# Editing a nanobody against a CheY subfamily protein

The target, a CheY subfamily protein from Gammaproteobacteria: MKMNNFSFTGFRNELPHLSFFSALVVDDYGPAKRLLEASLSNLPQIGEIDLADSGEEALIKAGRKQYDLIFLDVTMPGLDGFETCVRIREIKGYEITPIVMVSGNASPDSFSKWADSGCTSYVTKPIKQESFRRLNMKMFSWLEEFKAA

The starting nanobody (numbered sequentially along the chain): EVQLVESGGGLVQPGGSLRLSCAASGRISSNALLGWYRQAPGKGRELVAGILDLTDETGYADSVKGRFTISRDNAKNTLYLQMNSLRPEDTAVYYCAFIERDINARPLTNKEYWGQGTLVTVSS

Here is the predicted structure of the unmutated complex.
Amino acid sequence: MKMNNFSFTGFRNELPHLSFFSALVVDDYGPAKRLLEASLSNLPQIGEIDLADSGEEALIKAGRKQYDLIFLDVTMPGLDGFETCVRIREIKGYEITPIVMVSGNASPDSFSKWADSGCTSYVTKPIKQESFRRLNMKMFSWLEEFKAA
Amino acid sequence: EVQLVESGGGLVQPGGSLRLSCAASGRISSNALLGWYRQAPGKGRELVAGILDLTDETGYADSVKGRFTISRDNAKNTLYLQMNSLRPEDTAVYYCAFIERDINARPLTNKEYWGQGTLVTVSS
């Protein structure tokens, strides 16, 4: 458990407002998956990261546990990332969960699929550290609003 | 409410350049596709270039890649399309569009904002 906010569980001089979000990272290619996992691990708001090797595995894991964030590779055998996103949106509790597509390319076709699929946004590889941090900070802000509701 | 006004269209010779501008009034959420679409006579609208506002990822249709550049000026709330090496096939009405994803809606929905279009004619 990556809990470093002891003021919520005790009386300490640590930052009491730090939220810990759970993330699911989905990619059939292990090296890319581990790089994204590492990038997320550098964010103190991320408390837990689970991995999946396929869209089918992602659906099983999303059905067992409510994740706060999902990162979903576009190109995978079987269910691709956009198809997987559509199906995750059908699971109760994921109606507005941030789901970010991760791809090697951006194109009008992928932007059209973004518009139709219900995914939150789209990033290209290689992941640019500062823009990825900014994206996640925006999503953390949204998640704080969702939890307060 | 968001209103979009395009400008910069006109008549140009093949090989020439034009820069389209799209001034937006009103506030747009950071979760939108900012795009330039075009519609040639007798054809459907096609996305030519886009920026995903949240991530700054850009994408281009193959037919314009290397010749067109999409950009924006956030201070002026303006989207641009620089069109170089224009060809007669680029003749179309060009539309600015913002496709805003409402992340709080259940189900997720898009709000679409469209300009009235600006004509680009590339005459041989």

All structures and outcomes here were computed, and none reflects a measured affinity.

## CDR3 and the end of a target helix

The first variant changed R to K at position 101, in CDR3, and was predicted to bind far more tightly. R101 had hydrogen-bonded to the backbone of target residues W114, A115 and C119, where a helix gives way to a loop. K101 kept those bonds and added one to target S117, while the binder's N31 gained bonds to target T120 and S121.

Helix ends expose carbonyl oxygens that welcome a positive group, and lysine's compact tip may have fitted among them better than arginine's broad one. This variant became the current lead.

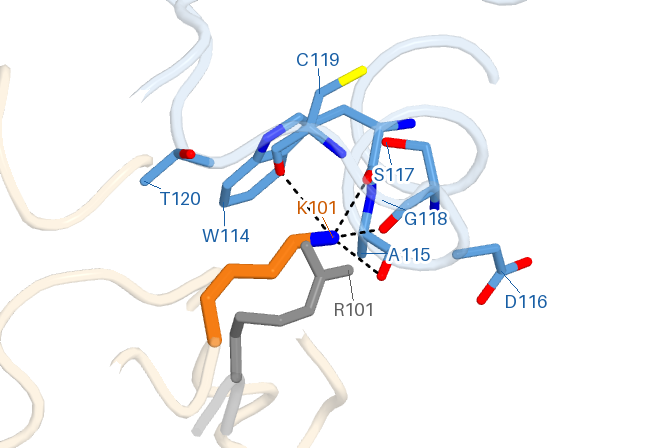
R to K at position 101 beside target W114, A115, S117 and C119, with the old side chain gray, the new one orange and target residues blue. The close-ups each come from a single predicted structure, whose polar contacts are dashed; the text follows the consensus of the predictions, so the two can differ.

Next came S to E at position 30, in CDR1, with K to E at position 101. The calculation strongly disfavored the pair and could not place the binder reliably. S30 had only grazed target K138 and W142. The likelier culprit was E101, whose carboxylate cannot donate hydrogen bonds to carbonyls, though the edits were not separated.

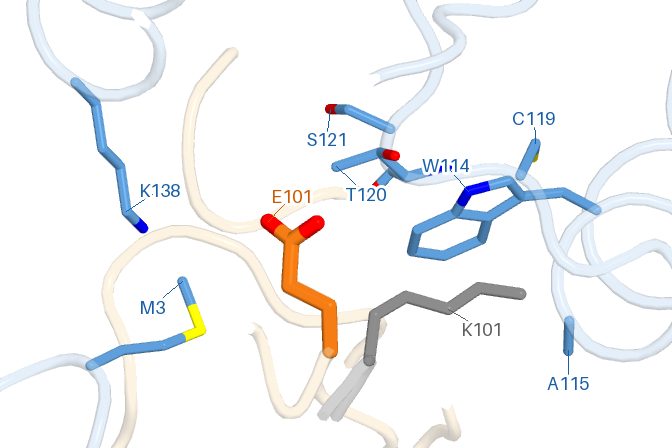
K to E at position 101, with target W114, A115, C119 and T120.

## The CDR loops and the target's aromatic residues

Changing L to G at position 33, in CDR1, and I to Y at position 103, in CDR3, weakened the modelled interaction. L33 had rested against target F111, which glycine hardly reached. Y103 lay against target W142 and F146, just as isoleucine had. Losing the leucine's nonpolar contact is a plausible cause, but either edit could have contributed.

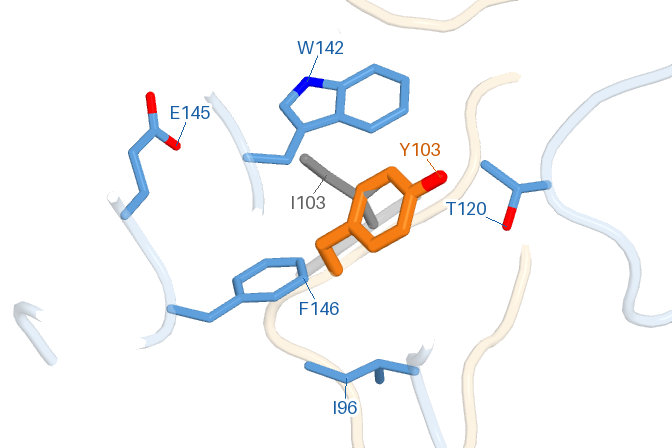
I to Y at position 103, with target W142, E145 and F146.

A variant with L to Y at both positions 33 and 54 underperformed badly in silico. In the current lead, L33 met target F111, and L54 in CDR2 met target K138. With the tyrosines, no dependable binding arrangement emerged. One or both rings may have been too bulky for a space that suited leucine.

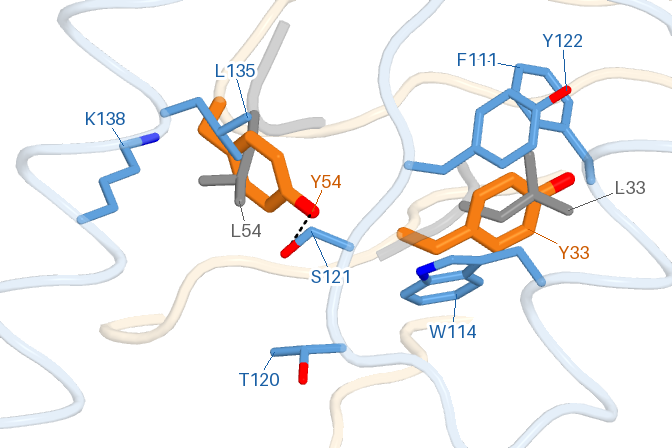
L to Y at positions 33 and 54, with target F111, W114, L135 and K138.

## CDR2 along the target's strand

The edit E to I at position 57 was predicted to be harmless, with no clear gain. E57 had hydrogen-bonded to the backbone and side chain of target T124. Isoleucine gave up those bonds and nestled against target F111, V123 and T124, so nonpolar contact apparently made up for the polar loss. The current lead kept E57.

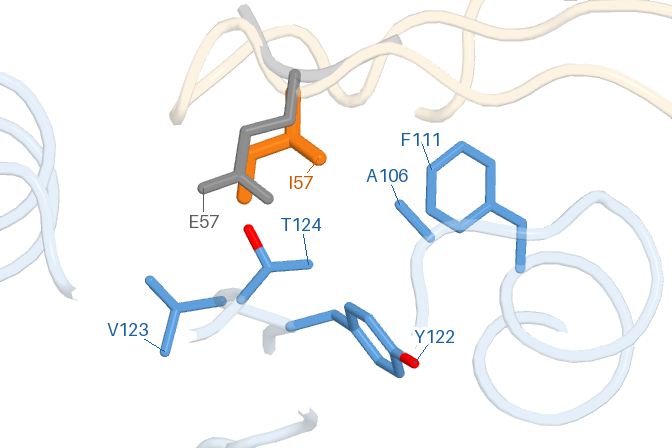
E to I at position 57, with target F111, V123 and T124.

With G to I at position 59, the nanobody was predicted to bind more weakly. Glycine had skimmed target A106, P108 and F111, whereas isoleucine pressed against all of them and S107. Meanwhile, the binder's K101 lost its bond to target C119. The added bulk may have nudged the binder out of position, outweighing the extra contact.

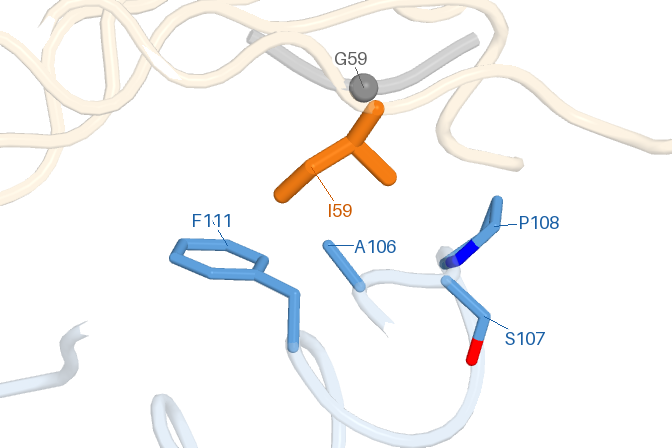
G to I at position 59, with target A106, S107, P108 and F111.

Combining T to V at position 55 with E to I at position 57 left the modelled interaction about the same. Residue 55 traded contact with target S131 for the nonpolar L135, and I57 again replaced the bonds to target T124 with hydrophobic contact. Since I57 alone had also been neutral, the threonine's hydroxyl appeared dispensable here. Neither edit was kept.

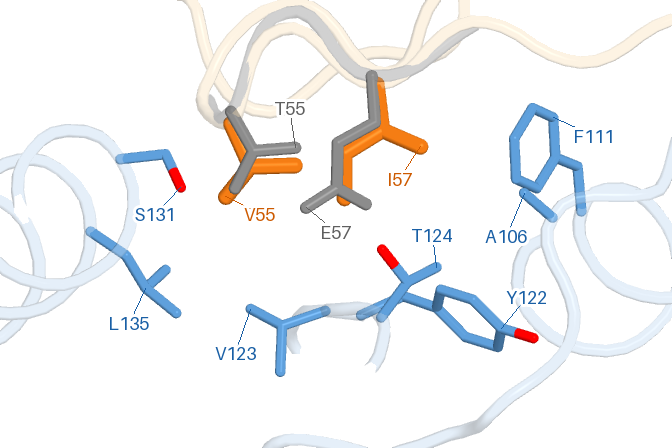
T to V at position 55 and E to I at position 57, with target F111, V123, T124 and L135.

## The helix end and the edges of the interface

On its own, K to Y at position 101 was predicted to be very harmful. Lysine's bonds to the backbone of target W114, A115, S117 and C119 gave way to a complex too uncertain to interpret. A rigid, uncharged ring probably cannot reproduce the way a flexible lysine reaches several carbonyls at once.

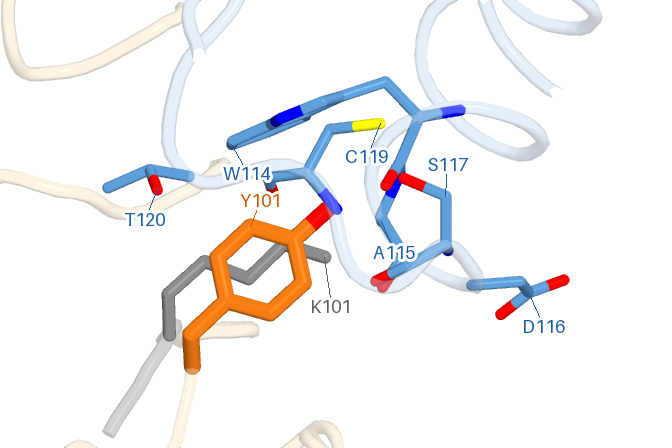
K to Y at position 101, laid onto the current lead's pose, with target W114, A115, S117 and C119.

The calculation was indifferent to S to Q at position 30. Serine had brushed target K138 and W142, and glutamine brushed only K138. This CDR1 position seemed to contribute little with either side chain, and serine stayed.

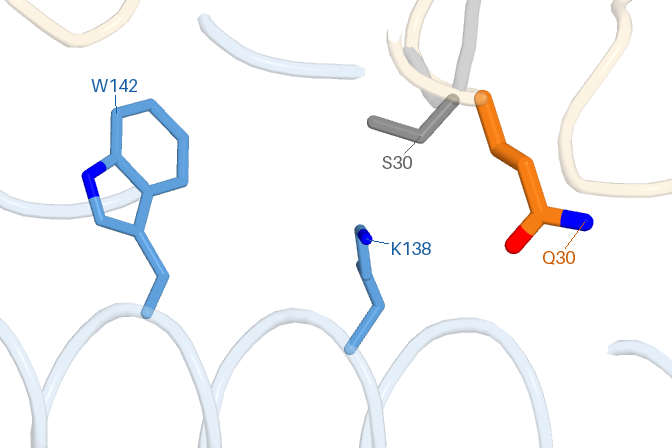
S to Q at position 30, with target K138 and W142.

Changing D to L at position 56, in CDR2, also made no clear difference in silico. Aspartate had been only loosely in touch with target R134, while leucine lay against it. That contact may have offset the loss of a complementary charge. D56 was retained.

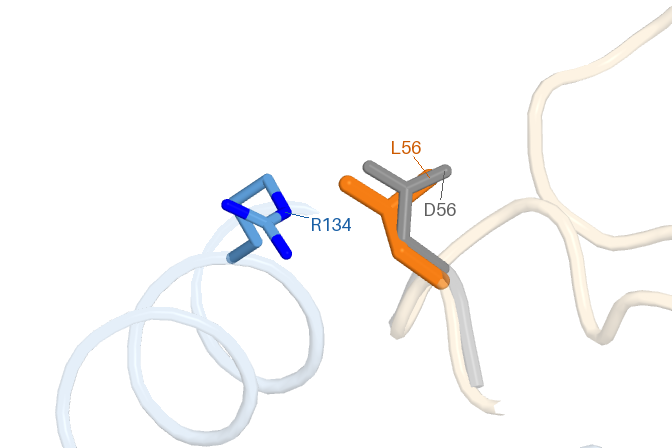
D to L at position 56, with target R134.

## CDR3 around the target's loops

The modelled interaction got much weaker with K to S at position 101 plus L to R at position 108. Serine still touched target W114 but made none of lysine's backbone bonds. L108 had sat lightly against the target near R89 and G118. Arginine bonded to the G118 backbone but brought its positive charge close to R89. Lost bonds and charge repulsion could both have mattered.

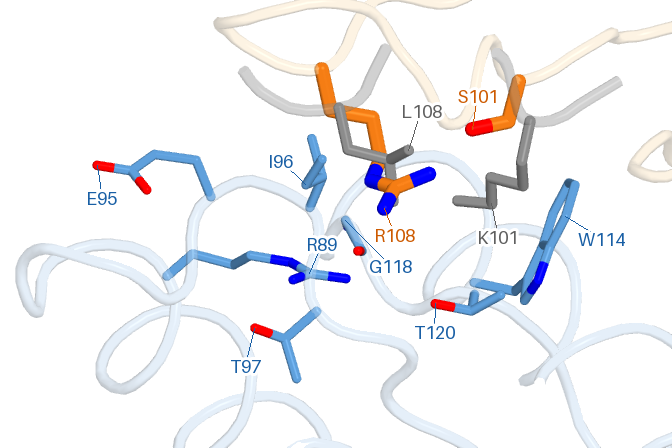
K to S at position 101 and L to R at position 108, with target R89, W114 and G118.

The edit N to Y at position 110 was disfavored by the calculation. N110 had hydrogen-bonded to the backbone of target A115, whereas tyrosine made only glancing contact with A115 and D116. The binder's K101 also lost its bond to A115, and its N31 the bond to target S121. The small amide seemed to support a wider polar network.

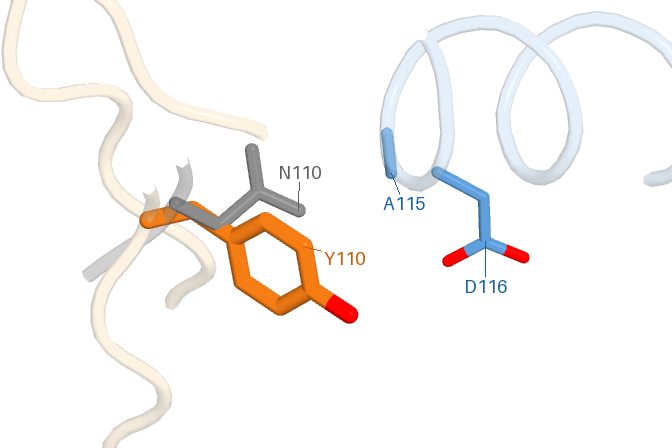
N to Y at position 110, with target A115 and D116.

Pairing L to A at position 33 with K to Y at position 101 was predicted to weaken binding greatly. The edits removed the leucine that met target F111 and the lysine that capped the helix, and no trustworthy pose resulted. Y101 alone had done the same, so this revealed little about alanine.

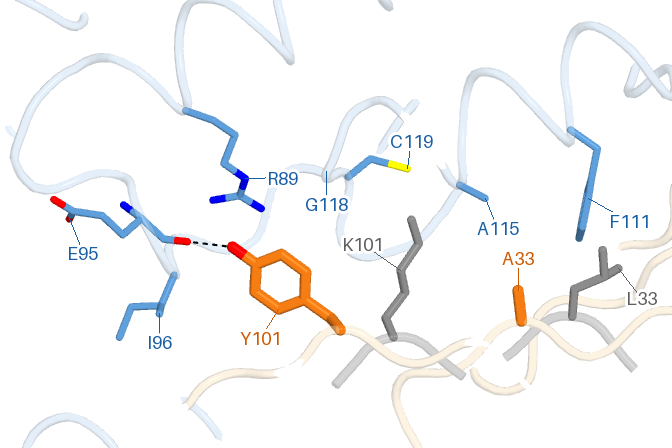
L to A at position 33 and K to Y at position 101, with target F111, A115 and C119.

## The patch around target F111, W114 and Y122

A CDR2 variant with L to F at position 52 and E to V at position 57 outperformed the current lead in silico. F52 met the same target rings as leucine: F111, W114 and Y122. V57 exchanged glutamate's bonds to target T124 for contact with F111, Y122, V123 and T124. Nearby, the binder's L33 regained contact with target W114, its L47 with F111, and its T55 bonded to the Y122 backbone.

The pair may have formed a snugger hydrophobic cluster, although neither edit was tested alone. Both were carried forward as the new lead.

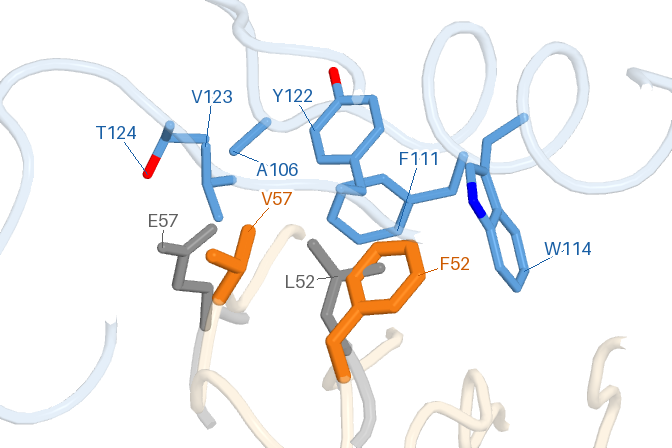
L to F at position 52 and E to V at position 57, with target F111, W114, Y122 and V123.

On that background, L to D at position 33 with T to D at position 55 was predicted to be severely harmful, leaving the binder's placement unresolved. L33 had touched target F111 and W114. T55 had bonded to the target's Y122 backbone and touched V123 and L135. Burying carboxylates against such nonpolar surfaces is costly, which could implicate either edit.

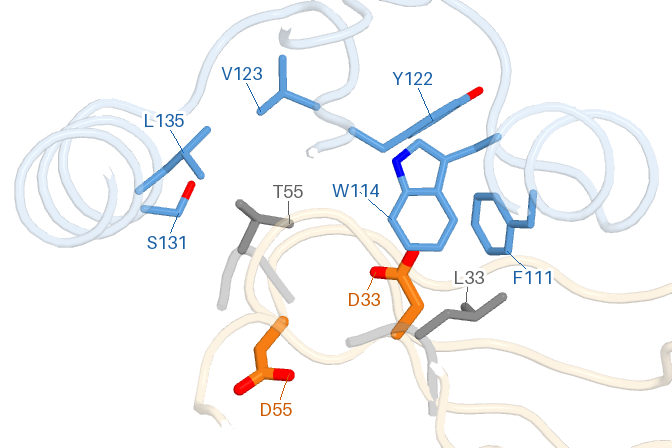
L to D at position 33 and T to D at position 55, laid onto the current lead's pose, with target F111, W114, Y122 and L135.

## What this target wants from a binder

The best design carried K101, F52 and V57, and was predicted to bind far more tightly than the starting nanobody.

Its sequence: EVQLVESGGGLVQPGGSLRLSCAASGRISSNALLGWYRQAPGKGRELVAGIFDLTDVTGYADSVKGRFTISRDNAKNTLYLQMNSLRPEDTAVYYCAFIEKDINARPLTNKEYWGQGTLVTVSS

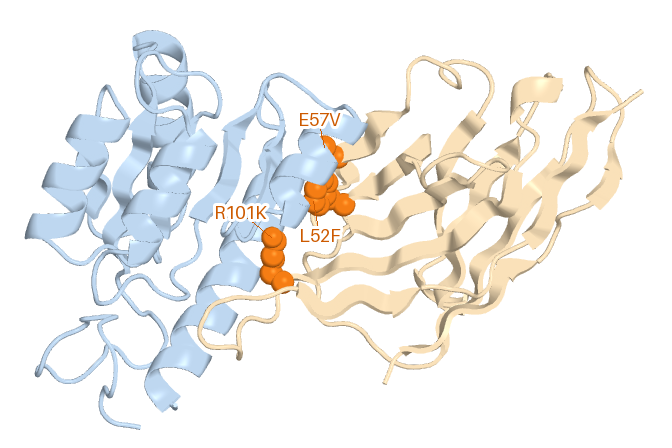
The whole final complex, with the target pale blue, the binder pale orange and side chains that differ from the start as orange spheres.

Above all, the predictions favor lysine at binder position 101, bonding to the target backbone from W114 to C119. Asparagine at binder position 110 supports the same helix end, and the binder's N31 bonds to the adjoining target T120 and S121.

They also favor nonpolar side chains over the target's F111, W114 and Y122 patch, supplied by the binder's L33, L47, F52 and V57, with glycine leaving room at position 59. In the final model, the binder's I103 covered target W142 and F146, its L54 and T55 met L135, and its D56 formed a salt bridge with R134. Binder positions 30, 55, 56 and 57 tolerated some substitution in the earlier lead.

The calculations argue against replacing the binder's K101, or adding bulk at its positions 59 and 110. With less certainty, because these edits came in pairs, they discourage moving away from leucine at 33, tyrosine at 54, aspartate at 55, and a positive charge at 108 beside target R89.